# Shaping a nanobody against a DUF1659 protein

The target is a DUF1659 domain-containing protein from Eubacterium.

Target sequence: MAVEETKKDTKLKVTVNHGEKLGKIERSSKSYGDVDHEATKEQLRSAYKHITGMQEPIGEGCERVTTSDITEIV

The binder is a nanobody of 117 residues.

Starting sequence: EVQLVESGGGLVQPGGSLTLSCAASGFTFSDSNDAWYRQAPGKKRELVAYIDSRGSTLYMKSVKGRFTISRDNAKNSVYLQMNSLRAEDTAVYYCAALDLRTGRGYWGQGTLVTVSS

The predicted pose of the binder on its target:
């Protein structure tokens, strides 16, 4: 019984630090998709540097997020 | 003074092609990471294609196989070859550059691409 994974969506998730507000660090995340499923970790990291360098908040996280269907082949 | 000047936008029929150009000045272009972004009416600006200083590229899935980003360091320019254009590609296209030496990012003013019959 074979099981197949079909990738549906890949996003580059960027987390940034907005600095301290009222004694707490403010963070937010934005996802950039629809990214090619075959993008390498080096390409994603390089794009992350570009994206965070084009804005004021400091980059704190670079993640690949992939959503897949897991189905049984009959 | 740093400038990014986009050109090559216009009206084109579905299935057509356009080449966008972005001429950079006022910084060391060979030490930059560059991208094309687009913004359709009522939508957020989104990344389309990215190229690093060494020529390595990344494409959004919606444009992969149809668009090609390239750079020519001798001409201080970034290009976007757009083939097989669709109505959904209608947007203002922006050139963006991050100067790796200073950490400063720059935007062009944008060039309009309209894909309509």
């Amino acid at each position: 019984m074979a099981v197949e994974e079909t990738k549906k969506d890949t996003k580059l998730k960027v987390t940034v630090n907005h600095g301290e507000k009222l004694g707490k660090i403010e963070r937010s995340s934005k996802s950039y998709g629809d990214v090619d499923h075959e993008a390498t970790k080096e390409q994603l990291r390089s794009a992350y540097k570009h994206i965070t360098g084009m804005q004021e908040p400091i980059g704190e996280g670079c993640e690949r997020v992939t959503t897949s269907d897991i189905t049984e082949i009959v | 003074e740093v400038q990014l000047v986009e050109s090559g936008g216009g009206l084109v029929q579905p299935g057509g092609s356009l080449t966008l150009s972005c001429a950079a000045s006022g910084f060391t272009f060979s030490d930059s990471n560059d991208a094309w972004y687009r913004q359709a009416p009522g939508k957020k600006r989104e990344l389309v294609a990215y190229i690093d200083s060494r020529g390595s590229t990344l494409y959004m899935k919606s444009v992969k196989g149809r668009f090609t980003i390239s750079r020519d360091n001798a001409k201080n320019s970034v290009y976007l070859q757009m083939n097989s254009l669709r109505a959904e590609d209608t947007a203002v296209y922006y050139c963006a550059a991050l100067d790796l030496r200073t950490g400063r990012g720059y935007w062009g003013q944008g060039t309009l691409v309209t894909v309509s019959s």

The site combines a helical face of the target, from Q43 to M54, with a loop carrying D34, V35 and D36. Numbering runs sequentially along each chain and follows no antibody scheme. All structures and effects on binding are computed predictions, not measurements. Each mutant is built on and compared with the reference, the best design so far.

## CDR1 and CDR2

The first mutant carries D31Y, and predicted binding holds steady. Neither aspartate nor tyrosine makes a lasting target contact from this CDR1 position, so the ring apparently has nothing to engage. The starting design remains the reference.

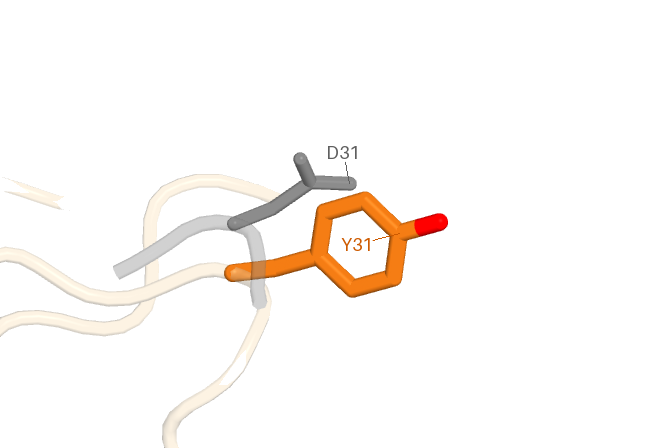
Binder D31Y, with the old side chain gray and the new one orange; target residues, blue in other close-ups, are too distant to appear. Here and below, any dashes link polar atoms that lie close in one sampled model; the text follows the consensus of the predictions, so the two can differ.

If Y50D, G105E and Y106N are applied together, binding is expected to drop sharply. Binder Y50, in CDR2, hydrogen-bonds to target S46 and lies against S46, A47 and H50, while G105 and Y106 in CDR3 only graze the helix. The mutant cannot be placed reliably on the target. Losing the Y50 ring is a plausible cause, but the substitutions cannot be separated.

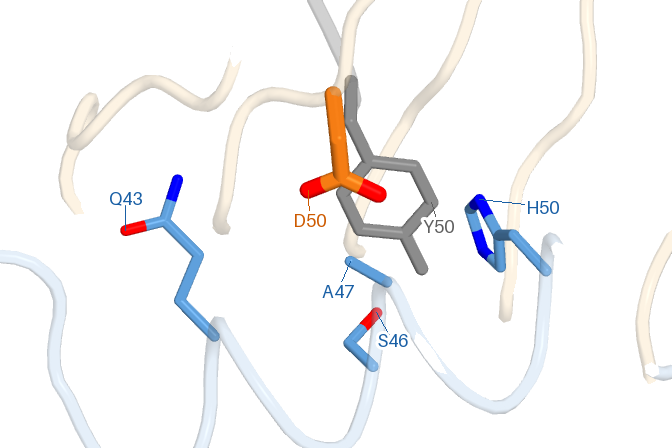
Binder Y50D beside target Q43, S46, A47 and H50.

With L58V, the modelled binder holds the target about as firmly. The CDR2 leucine rests on target V35 and L44, whereas the shorter valine meets Q43. Binder Y59 gains a backbone hydrogen bond with target D36, and binder A96 reaches target M54. These exchanges seem to balance, and the reference is unchanged.

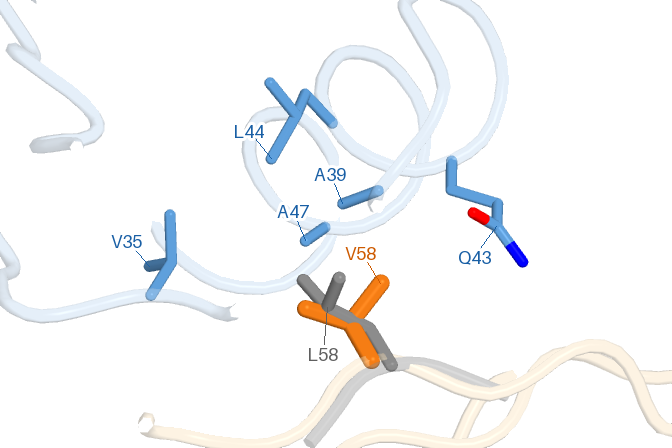
Binder L58V among target V35, A39, Q43, L44 and A47.

Grafting N33L onto the reference improves its predicted grip. This CDR1 position keeps its backbone hydrogen bond to target H50, and leucine adds packing against K49 and H50. A nonpolar side chain probably suits the lysine's hydrocarbon stem and the histidine ring. Elsewhere, binder Y59 and M60 gain contacts with target D36 and G33, while binder L98 leaves target H50. This mutant becomes the reference.

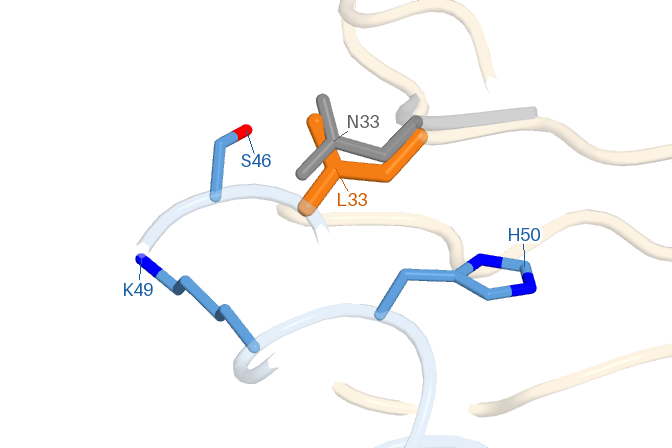
Binder N33L beside target S46, K49 and H50.

## Around the target helix

Swapped into the reference, Y50G, S56N and L100I severely impair predicted binding. Glycine removes the whole side chain through which binder Y50 meets the helix. The other substitutions alter a glancing contact with target Q43 and packing against target K49, respectively. No dependable complex emerges, and position 50 is again a suspect without being isolated.

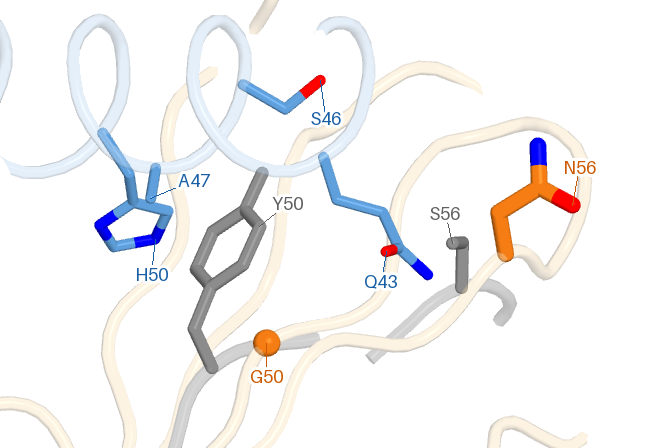
Binder Y50G and S56N with target Q43, S46, A47 and H50.

With L98G in place, computed binding falls steeply. In the reference, this CDR3 leucine covers target G53, where the absence of a side chain lets a partner approach the helix closely. Glycine probably leaves that patch bare and may also loosen CDR3, although the mutant's placement is too uncertain to confirm either.

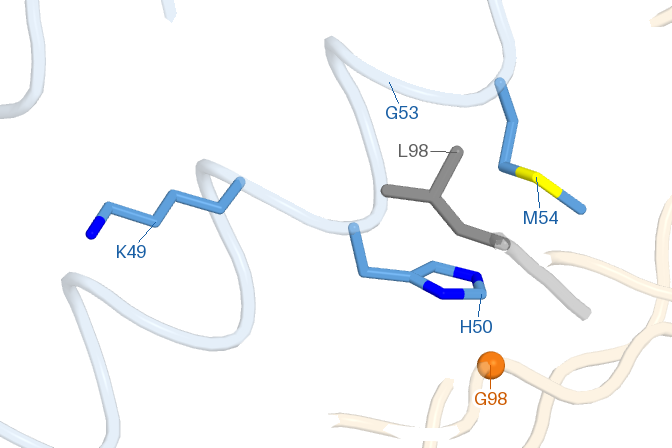
Binder L98G facing target K49, H50, G53 and M54.

The next mutant combines D31Y, L33N and D99I, and predicted binding drops. Binder positions 31 and 99 have no stable target contact before or after. Asparagine at 33 keeps the backbone hydrogen bond but gives up packing on target K49 and H50, and binder A35 also loses target H50. Reversal of the earlier gain is the likeliest explanation, and L33 stays.

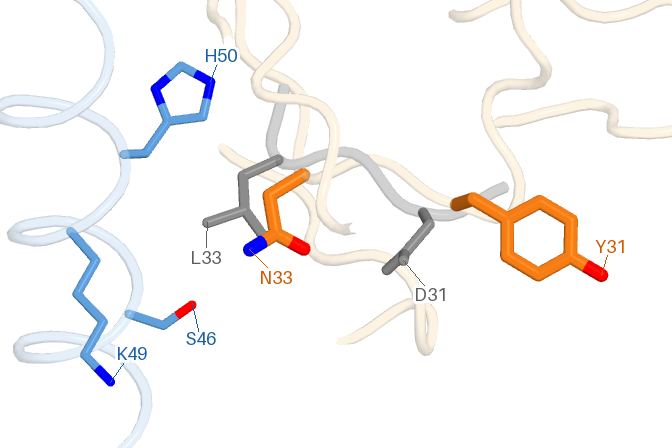
Binder L33N and D31Y with target S46, K49 and H50.

If D34E is applied to the binder's CDR1, binding is expected to go down. Both acids merely brush target H50, so their direct contacts do not explain the result. The longer side chain may shift the fit: binder T57 and Y59 lose backbone hydrogen bonds to target Q43 and D36, while new packing appears at target Y32 and V35.

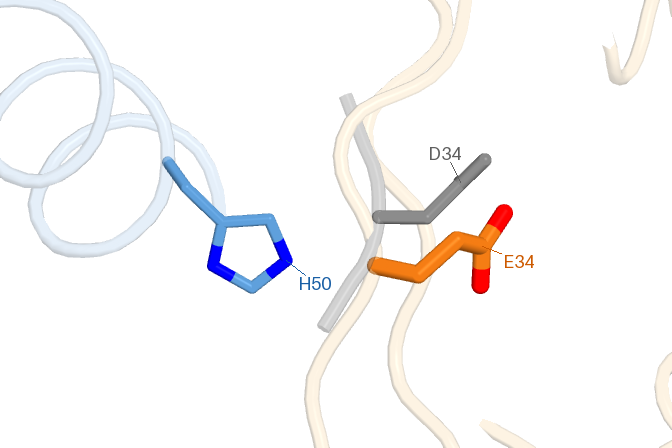
Binder D34E near target H50.

With A96I, the modelled binder holds the target far less firmly. This alanine, at the base of CDR3, lightly touches target H50 and M54. A bulky, branched isoleucine may crowd them or disturb the binder itself, but there is no trustworthy arrangement of the two chains to inspect.

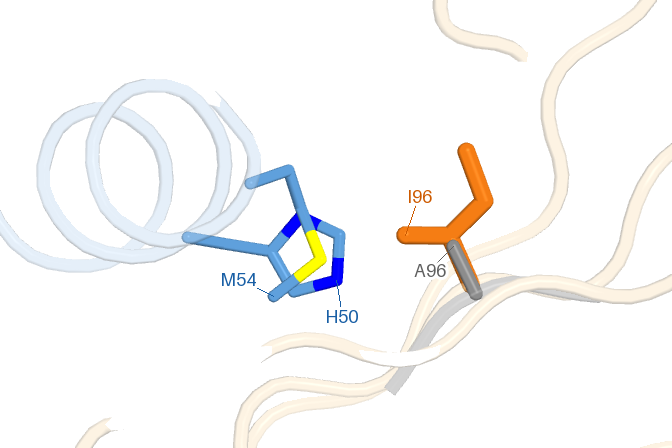
Binder A96I beside target H50 and M54.

Grafting Y50N onto the reference loosens its predicted grip. Asparagine still hydrogen-bonds to the side chain of target S46 and touches A47. It loses the bond to the S46 backbone, along with tyrosine's packing on target S46 and H50. New contacts from binder A96 and L98 do not compensate, which suggests that a polar group alone cannot replace the ring.

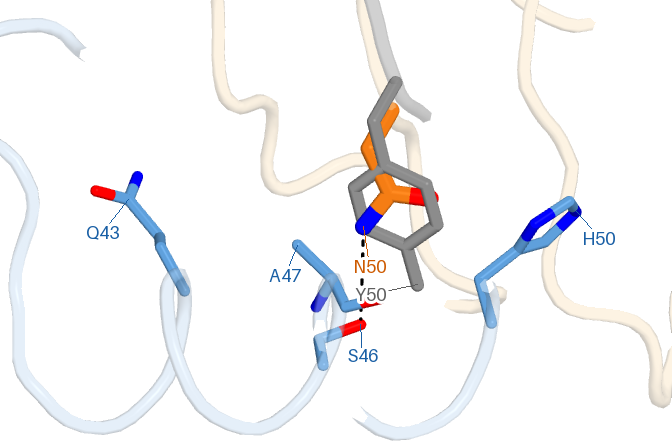
Binder Y50N facing target Q43, S46, A47 and H50.

Swapped in together, L33N, T57S and G105K greatly impair predicted binding, leaving no credible bound structure. The mutant removes the leucine that covers target K49 and H50 and puts a long, charged side chain near target G53 and M54. Binder T57 bonds to target Q43 through its backbone, which serine could in principle preserve. How the damage is shared is unknown.

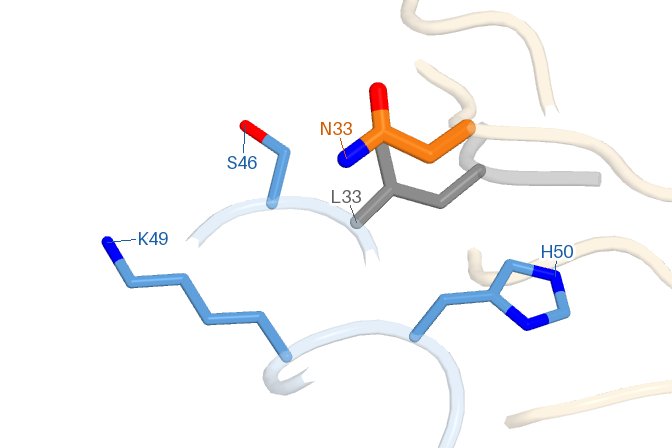
Binder L33N beside target S46, K49 and H50.

With Y50H in place, computed binding rises. The binder's histidine retains packing on target S46, A47 and H50 and a hydrogen bond to the S46 side chain. Its bond to the target backbone moves from S46 to A47. A compact polar ring seems to supply the surface that asparagine lacks while fitting better than tyrosine. The reference now carries N33L and Y50H.

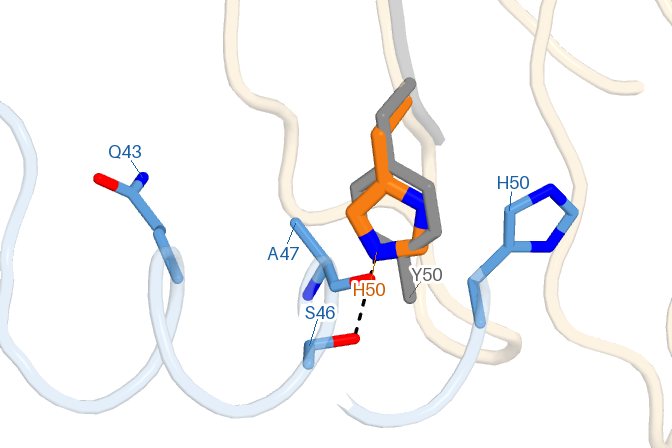
Binder Y50H against target Q43, S46, A47 and H50.

## The CDR2 flank and CDR3

The next mutant carries S56T, and predicted binding declines. The CDR2 serine hydrogen-bonds to target Q43 in the current reference, whereas threonine only leans against it. Binder H50 and Y59 also lose their bonds to the backbone of target A47 and D36. The extra methyl group may push CDR2 out of alignment, and serine is kept.

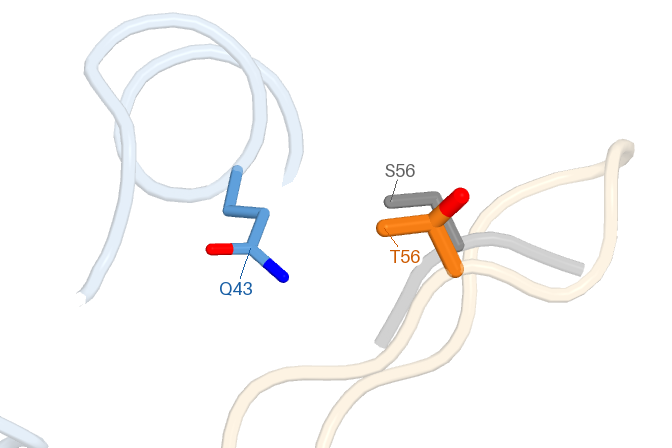
Binder S56T beside target Q43.

If L58S is applied, binding is expected to stay about level. Leucine now contacts target A39, Q43 and L44, of which serine keeps only Q43. Binder H50 and S56 lose contacts too, but framework L47 settles against target A47 and I51, and M60 against target D34. As with valine, the interface appears to adjust. The reference keeps leucine.

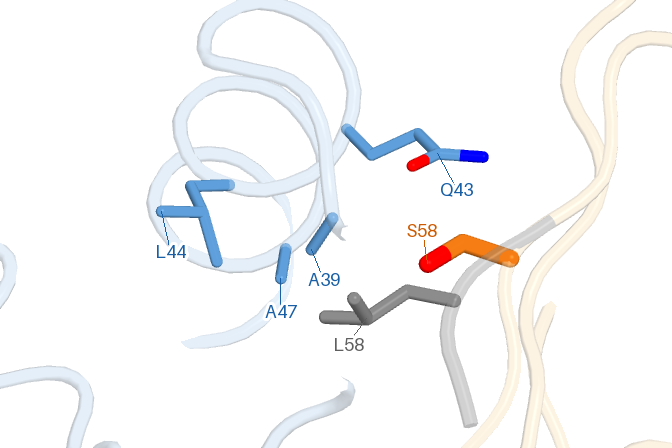
Binder L58S among target A39, Q43, L44 and A47.

With L58W, Y59S and A97H, the modelled binder holds the target more firmly. Tryptophan lies on target Q43 alone, S59 lacks the backbone bond to target D36, and position 97 in CDR3 still only skims target H50 and M54. Binder L33 moves from target K49 to S46, and binder L47 gains target A47.

Meanwhile, binder H50 loses its bond to target S46 and its packing on target H50, and binder K44 approaches the similarly charged target K30. These mixed changes do not clearly explain the gain, and no single substitution can be credited. All three enter the reference.

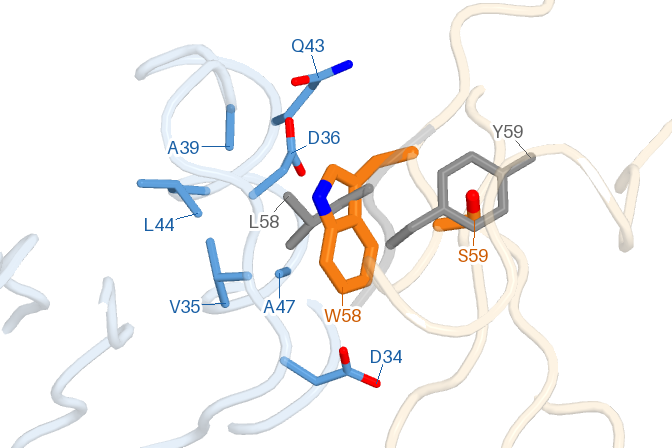
Binder L58W and Y59S with target D34, V35, D36, A39, Q43, L44 and A47.

Grafting G105Y onto this reference greatly loosens its predicted grip. The CDR3 glycine sits just at the edge of target G53 and M54, and the mutant finds no convincing position on the target. Tyrosine may lack room, or the loop may need glycine's backbone freedom. Either reading fits the large losses in the mutants containing G105E and G105K, and glycine is retained.

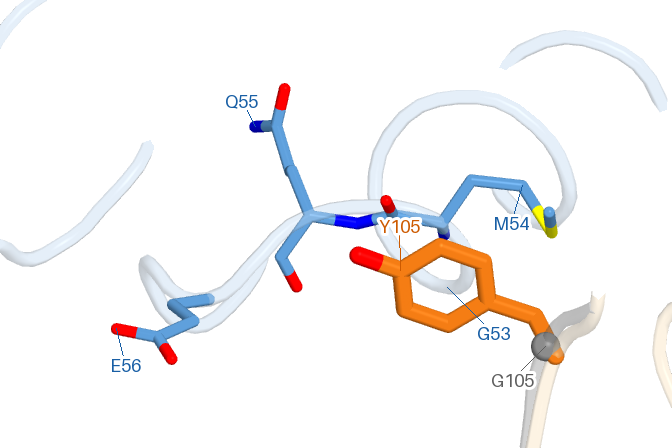
Binder G105Y, laid onto the reference pose, near target G53, M54, Q55 and E56.

## The whole interface

The best design carries N33L, Y50H, L58W, Y59S and A97H. It is predicted to bind far better than the starting nanobody, although confidence in its modelled interface is moderate.

Final sequence: EVQLVESGGGLVQPGGSLTLSCAASGFTFSDSLDAWYRQAPGKKRELVAHIDSRGSTWSMKSVKGRFTISRDNAKNSVYLQMNSLRAEDTAVYYCAHLDLRTGRGYWGQGTLVTVSS

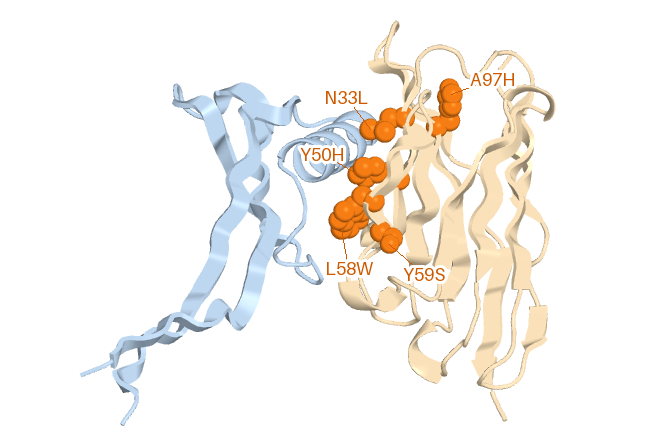
The final complex, with the target pale blue, the binder pale orange and the substituted side chains as orange spheres.

The predictions favor a binder that covers the target helix with closely fitted side chains. At binder position 33 they prefer a nonpolar leucine against target H50. At position 50 they prefer a ring that can hydrogen-bond, with histidine ahead of tyrosine and tyrosine ahead of asparagine. At position 98 they favor keeping leucine, which in the final design spans target K49, H50, G53 and M54.

Other binder contacts go untested by substitution: A35 and Y37 meet target H50, W107 covers target M54, and M60, K61, S62 and K64 hold the target's acidic loop, with K64 forming a salt bridge to D36. Binder position 58 tolerates varied side chains, and tryptophan there is supported only in company with S59 and H97.

The predictions also favor leaving binder A96 and G105 small, and they disfavor even the conservative enlargements D34E and S56T. The changes to avoid are those that add bulk at these positions or strip the packing side chains from positions 33, 50 and 98.